# Mutating an antibody Fv against Treponema pallidum CheY

The target is CheY from Treponema pallidum, a response regulator of bacterial chemotaxis. The site spans helices, strands and adjoining loops, where hydrophobic side chains lie among lysines and glutamates.

Target sequence: MISKQDFPTINDRVPAGQKPNGAPYRVLVVDDSMFVSKQIGQILTSEGYEVADTAVDGVDGVEKYKAMSPGVDLVTMDITMPKMDGITALEKILEFDKNAKVVIISALGKEELVKKALLLGAKNYIVKPLDRKKVLERIASVLK

Starting Fv: VH: QVQLQESGPGLVKPSETLSLTCTVSGFSVTFSNYHWVRQAPGKGLEWLGVILNSDFKDYNTPFTSRLTISVDTSKNQFSLKLSSVTAADTAVYYCARGERTAIEHWGQGTLVTVSS VL: EIVLTQSPDFQSVTPKEKVTITCRASQSIGSFVHWYQQKPDQSPKLLIKHTTTLESGIPSRFSGSGSGTDFTLTINSLEAEDAATYYCQQTISLPLTFGQGTKLEIK

Predicted complex (target, then binder):
Amino acid sequence: MISKQDFPTINDRVPAGQKPNGAPYRVLVVDDSMFVSKQIGQILTSEGYEVADTAVDGVDGVEKYKAMSPGVDLVTMDITMPKMDGITALEKILEFDKNAKVVIISALGKEELVKKALLLGAKNYIVKPLDRKKVLERIASVLK
Amino acid sequence: QVQLQESGPGLVKPSETLSLTCTVSGFSVTFSNYHWVRQAPGKGLEWLGVILNSDFKDYNTPFTSRLTISVDTSKNQFSLKLSSVTAADTAVYYCARGERTAIEHWGQGTLVTVSS
Amino acid sequence: EIVLTQSPDFQSVTPKEKVTITCRASQSIGSFVHWYQQKPDQSPKLLIKHTTTLESGIPSRFSGSGSGTDFTLTINSLEAEDAATYYCQQTISLPLTFGQGTKLEIK
Repeated sequence: MISKQDFPTINDRVPAGQKPNGAPYRVLVVDDSMFVSKQIGQILTSEGYEVADTAVDGVDGVEKYKAMSPGVDLVTMDITMPKMDGITALEKILEFDKNAKVVIISALGKEELVKKALLLGAKNYIVKPLDRKKVLERIASVLK
Repeated sequence: QVQLQESGPGLVKPSETLSLTCTVSGFSVTFSNYHWVRQAPGKGLEWLGVILNSDFKDYNTPFTSRLTISVDTSKNQFSLKLSSVTAADTAVYYCARGERTAIEHWGQGTLVTVSS
Repeated sequence: EIVLTQSPDFQSVTPKEKVTITCRASQSIGSFVHWYQQKPDQSPKLLIKHTTTLESGIPSRFSGSGSGTDFTLTINSLEAEDAATYYCQQTISLPLTFGQGTKLEIK
């Protein structure tokens, strides 16, 4: 297991997860799979993002977003979850905060759901299996 | 800031292909929704299609067989091809950007005349 | 496909009056309704997004309201520069659609 602390910062590169003021971007990770949530969290932490919290379904995700607002810079949101799916959770978060930045996490072959999410206001999407480079690239594009 | 500029021939012969390019500056063509909208002289706005996040295309129903929207990420451009044009396709063509749902940024429009 | 029907098609209005333009959807579109202004020989300009949110730089005399299938654009105290054609648009589902337009002229 390799952590961010195992890599020296000798080049003084600013991590992609760091705001201009030096504080980490704070991410809410919403996924019903503990393995996927941990995987996303490890990828994010490796570039200096902070995982503010994790949520196990859409209802949990919406509640935690509201409770932490305005303290969440970005949400990663799985589409298929029990109780409330990611499309519905996206709609509810944007209804609460029109400036919310949501990146959808999708299984392969769910193109119509990804289109729906993008139309409704998702800022980007990521298709499983998770690739560190692609995850970081798509998240960074949302945070400019 | 974000600017969109249409370019292409202003005159197209019937039965040929109308081809337009939109050059985007101030923002990447890769991570937003880009539209084509047209307006026949004296008529209302007609949505033609969209490319969502540079990956997904959708076209208005009457145009599904004639319309192609494509993106060139290396040039930061997206384009329109409309085949088999007739006089009914004479219009001002707008390229446009919608960050989420509403269309915030519009090109200035380019008139394309289809002369018989 | 969701049809948007605007009313009226045309209106001649005296300055300083209140103007109301309606947009009726053929099915529920939530709050995904946007309003555009188009002056002669110009590109459309976004006025209001998501039913009620005024776009930056747009005068406060413009406001939007409605829900479900019935939506309204209101201009409080019309100015001469407001002579234009106004369009509503829905973005809840593809294909995206515009209303047929409402032309406002100043008496």

All structures, and all verdicts on whether a mutation strengthens, weakens or preserves binding, are computed rather than measured. Binder residues are marked HC (heavy chain) or LC (light chain), and unmarked residues belong to CheY. Numbering runs sequentially along each chain, without an antibody scheme. Each variant is built on and compared with the reference, the best design so far.

## HC N53S

HC N53, in CDR-H2, lies against CheY L118 and Y125 and hydrogen-bonds to N124. In predicted binding, the HC N53S variant is severely impaired, and it is dropped. No reliable complex emerges, so we can only suspect that serine is too small to fill this spot in the starting interface.

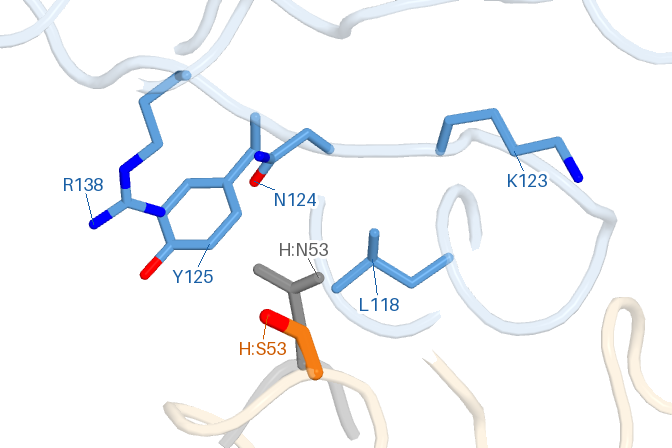
HC N53S near CheY L118, N124 and Y125, with the old side chain gray, the new one orange and target residues blue. Only one of the repeated predictions is pictured each time, with dashes for its possible hydrogen bonds; the text goes by what most predictions agree on, which may be fewer bonds.

## HC N53L

Leucine now replaces the same asparagine, beside L118, N124 and Y125. Introduced into the reference, HC N53L produces no net change in modelled binding and is not kept. Leucine touches all three residues but cannot make the hydrogen bond, which suggests that packing can substitute for it.

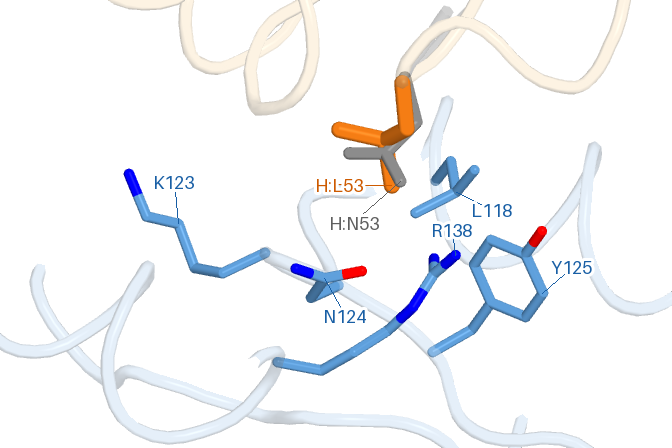
HC N53L beside CheY L118, N124 and Y125.

## HC F56L and LC I92K

HC F56, in CDR-H2, nestles among E111, V114, K115, L118 and Y125, while LC I92, in CDR-L3, grazes K116, L119 and L120. One would expect this variant to bind about as tightly as the reference, which stays.

The leucine keeps E111, V114 and K115 but lets go of L118 and Y125, and the new lysine sits near the like charge of K116. Contacts gained elsewhere with K115 and L119 may offset those costs.

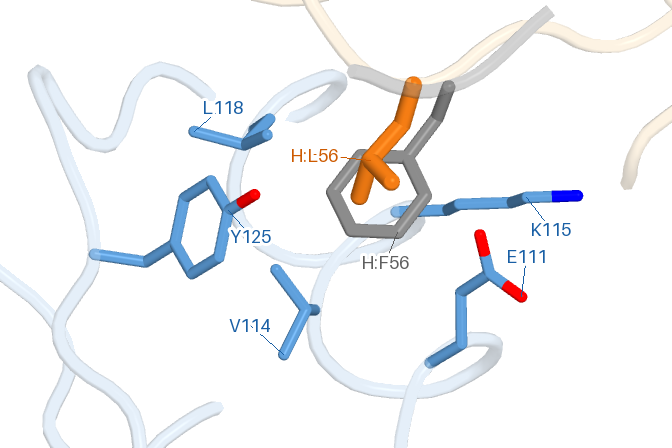
HC F56L among CheY E111, V114, K115, L118 and Y125.

## LC L94F

LC L94, in CDR-L3, rests on CheY L119. As far as predicted binding goes, the LC L94F variant is unchanged, so the starting design remains the reference. The ring reaches K115 as well as L119, but the extra contact apparently adds little by itself.

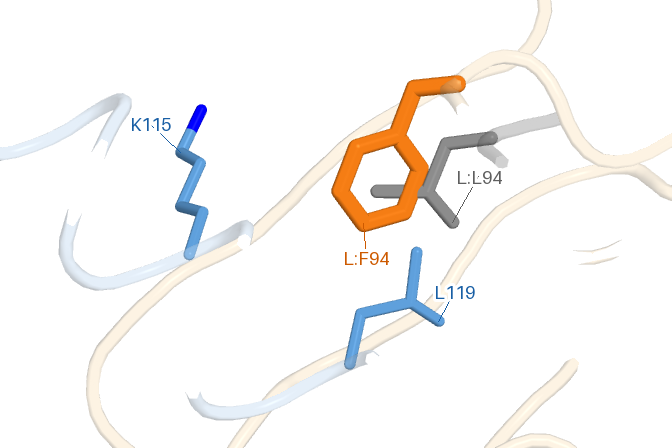
LC L94F with CheY K115 and L119.

## LC T53E

LC T53, in CDR-L2, only brushes CheY K98. Placed in the reference, LC T53E leaves computed binding about where it was and is set aside. The glutamate leans on K98 without forming a salt bridge, so mere proximity of opposite charges seems insufficient here.

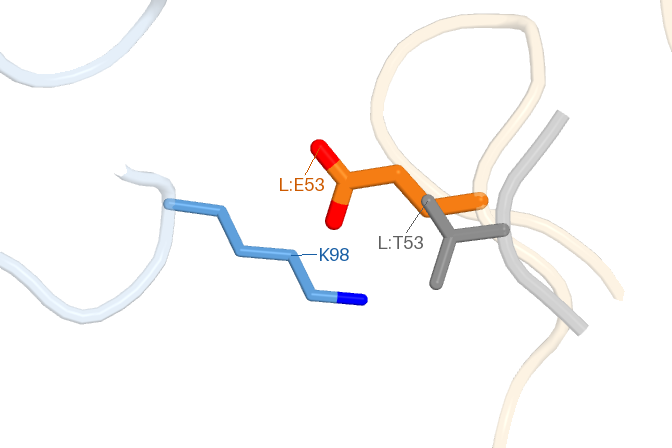
LC T53E next to CheY K98.

## HC G98N and LC L94F

HC G98, in CDR-H3, has no persistent target contact, and LC L94 touches L119. We would expect this double variant to bind far more tightly than the reference, and both mutations are carried forward.

HC N98 hydrogen-bonds to the L119 backbone, while LC F94 again covers K115 and L119. The salt bridge from HC E99 to K123 is lost. Since LC L94F alone is neutral, the gain appears to need HC G98N, perhaps in cooperation with the ring. Replacing glycine may both anchor the loop and reduce its flexibility.

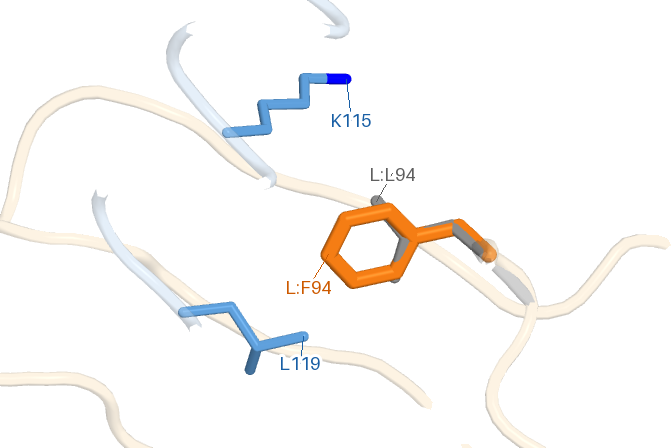
LC L94F by CheY K115 and L119, with the old binder laid onto the new pose.

## HC D55E

HC D55, in CDR-H2, contacts and hydrogen-bonds to Y125 and forms a salt bridge with R138. In modelled binding, the HC D55E variant is impaired, so aspartate stays. Glutamate makes the same interactions, leaving the loss unexplained locally. Its extra methylene may shift the fit, since CDR-H3 contacts also rearrange.

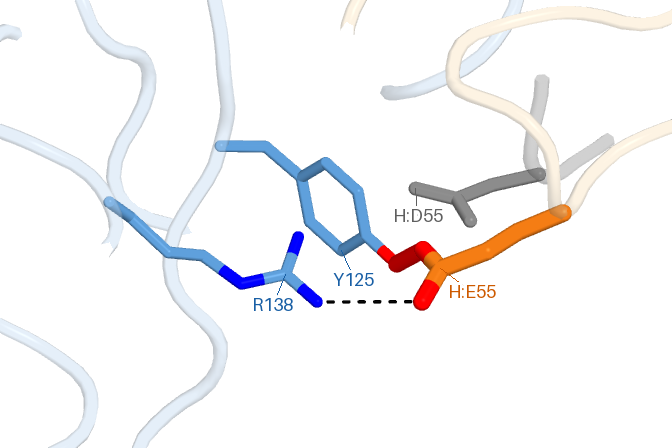
HC D55E with CheY Y125 and R138.

## HC N98Q

HC N98, which bonds to the L119 backbone, is lengthened by one methylene. Introduced into the reference, HC N98Q produces a slight predicted gain in binding and is retained.

Glutamine preserves the bond. Elsewhere, HC N53 gains a hydrogen bond to the K123 backbone, and HC R100 releases CheY L94. The longer reach may let the loops settle more comfortably, though no single contact explains so small a gain.

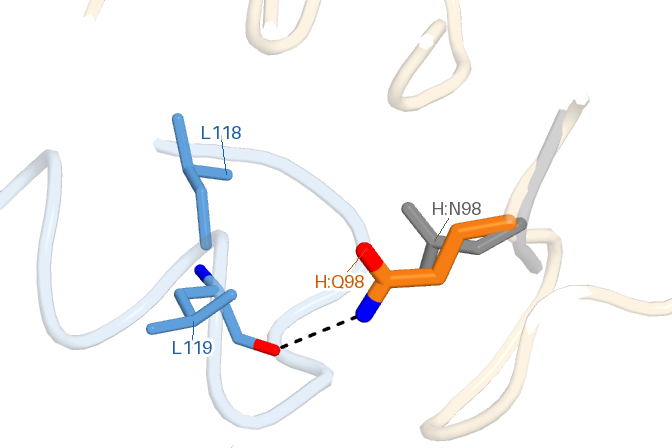
HC N98Q near CheY L118 and L119, with the old binder superposed on the new pose.

## HC N53S and LC H50I

HC N53 now touches L118 and hydrogen-bonds to N124 and the K123 backbone. LC H50, in CDR-L2, meets E95 and K98. One would expect this variant to bind about as tightly as the reference, and neither mutation is adopted.

Serine retains only L118, while isoleucine adds CheY L94, and LC S31 and LC F32 engage E95. These gains might compensate for the smaller serine, but the reference has also changed since HC N53S was tried alone.

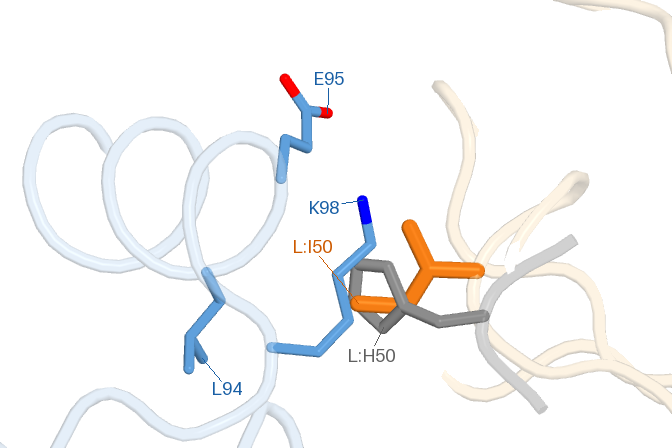
LC H50I against CheY L94, E95 and K98.

## HC R100Y and HC T101D

In CDR-H3, HC R100 contacts N99 and sits close to the similarly charged K123, while HC T101 skims L120. In predicted binding, this variant is slightly improved, and it becomes the reference.

The tyrosine lies against CheY L94, N99 and K123 and hydrogen-bonds to the N99 backbone. The aspartate makes only glancing contact with L119, L120 and G121. Better packing and less positive charge facing a lysine-rich surface are plausible reasons, but the two mutations cannot be credited separately.

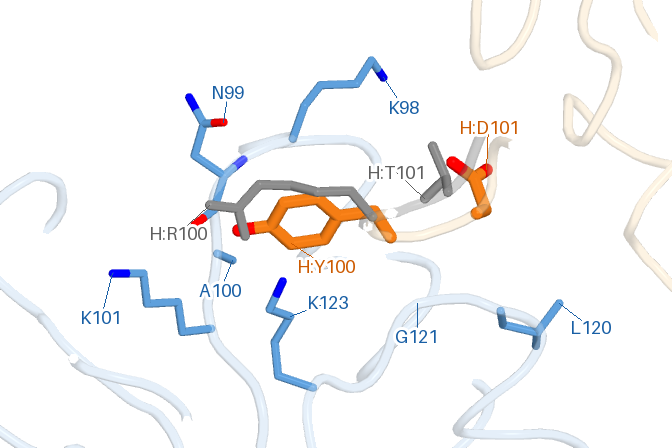
HC R100Y and HC T101D near CheY N99, L120, G121 and K123.

## HC F31T and HC Y100T

HC F31, in CDR-H1, rests on S141, and HC Y100 spans CheY L94, N99 and K123. Put into the reference, the two threonines produce a loss in computed binding and are discarded.

HC T31 has no lasting contact, and HC T100 hardly reaches G121 and K123. Lost aromatic packing probably outweighs the contacts gained elsewhere, though either position could be responsible.

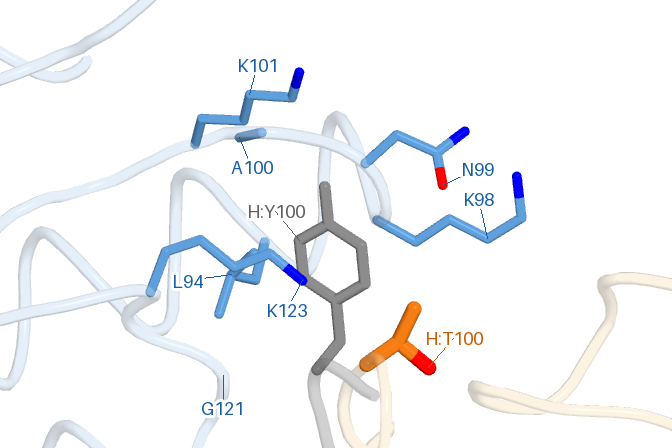
HC Y100T with CheY L94, N99, G121 and K123.

## HC N33F and LC T53N

HC N33, in CDR-H1, hydrogen-bonds to the L118 backbone, and LC T53 lightly touches K98. We would expect this variant to bind far more weakly than the reference, which stands.

The Fv adopts a different pose, with HC F33 against CheY F35 and K38 and LC N53 making no stable contact. A bulky ring that cannot make the backbone bond is the likelier cause, but it is not tested alone.

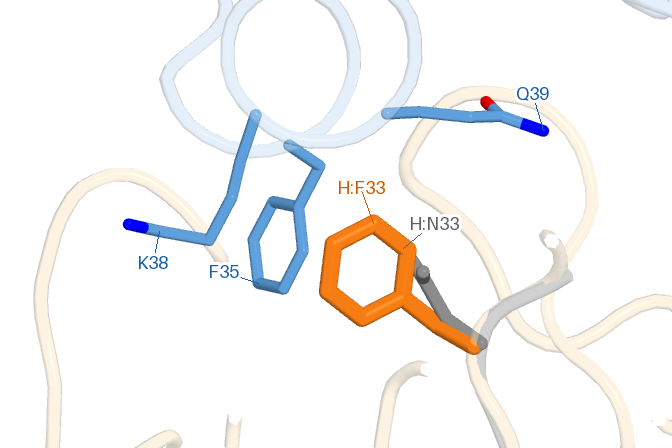
HC N33F near CheY F35, K38 and Q39, with the old binder overlaid on the new pose.

## HC L52S and HC N53L

In CDR-H2, HC L52 sits against K115 and L118, while HC N53 touches L118 and Y125 and bonds to N124. In modelled binding, this variant is badly impaired, and it goes no further.

The pose is too uncertain to interpret. HC N53L is tolerated in the starting design, so suspicion falls on the loss of hydrophobic packing at HC L52, or on the combination.

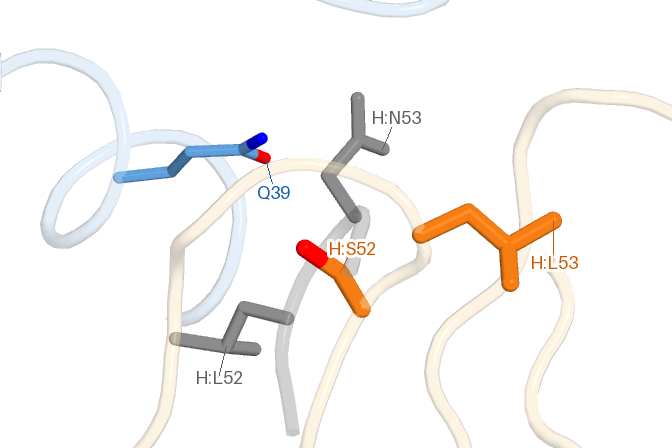
HC L52S and HC N53L with CheY Q39, the old binder laid onto the new pose.

## HC F56T

The HC F56 ring still spans E111, V114, K115, L118 and Y125. Introduced into the reference, HC F56T produces a large predicted loss in binding, so phenylalanine stays.

Threonine reaches only K115. HC N53 and HC D55 also stop packing against Y125, and the salt bridge to R138 disappears. Given that leucine is tolerated in an earlier double variant, this position seems to need hydrophobic bulk more than aromaticity.

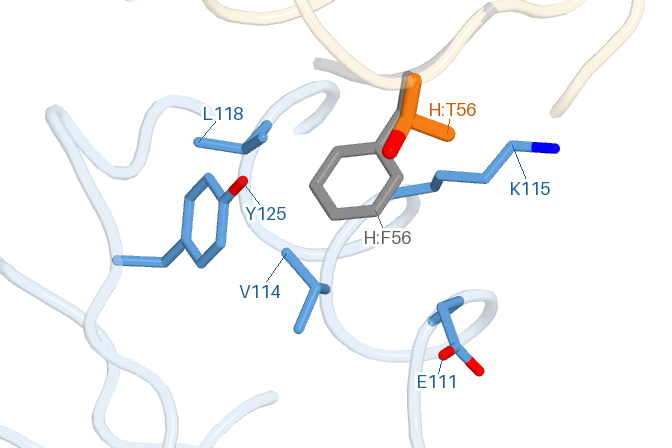
HC F56T among CheY E111, V114, K115, L118 and Y125.

## The final design and what CheY wants

The best design carries HC G98Q, HC R100Y, HC T101D and LC L94F. It has a confidently modelled interface and is predicted to bind far better than the starting Fv.

Final Fv: VH: QVQLQESGPGLVKPSETLSLTCTVSGFSVTFSNYHWVRQAPGKGLEWLGVILNSDFKDYNTPFTSRLTISVDTSKNQFSLKLSSVTAADTAVYYCARQEYDAIEHWGQGTLVTVSS VL: EIVLTQSPDFQSVTPKEKVTITCRASQSIGSFVHWYQQKPDQSPKLLIKHTTTLESGIPSRFSGSGSGTDFTLTINSLEAEDAATYYCQQTISFPLTFGQGTKLEIK

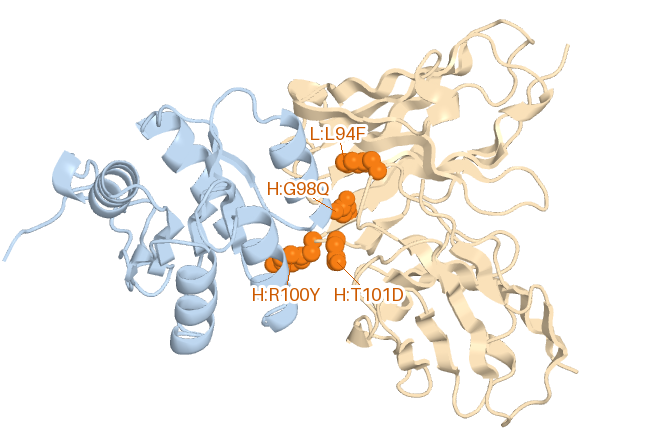
The whole final complex, with CheY pale blue, the binder pale orange and side chains that differ from the start as orange spheres.

The predictions favor a binder centered on CheY K115, L118, L119 and Y125. In CDR-H2, that means a large hydrophobic residue like HC F56, probably the leucine of HC L52, and asparagine or leucine at HC position 53. HC D55 and HC D58 supply salt bridges to R138 and K115.

They also favor amides that reach the target backbone: glutamine or asparagine at HC position 98 for L119, and probably HC N33 for L118. HC Y100 paired with HC D101 brings a small further benefit, while LC F94 covers L119 but offers no gain alone.

The changes to avoid are threonine at HC position 56, glutamate at HC position 55, and removing the HC F31 and HC Y100 rings together. Serine at HC position 53 is risky and depends on context. Serine at HC position 52 and a bulky ring at HC position 33 also look unfavorable, though both are seen only in double variants.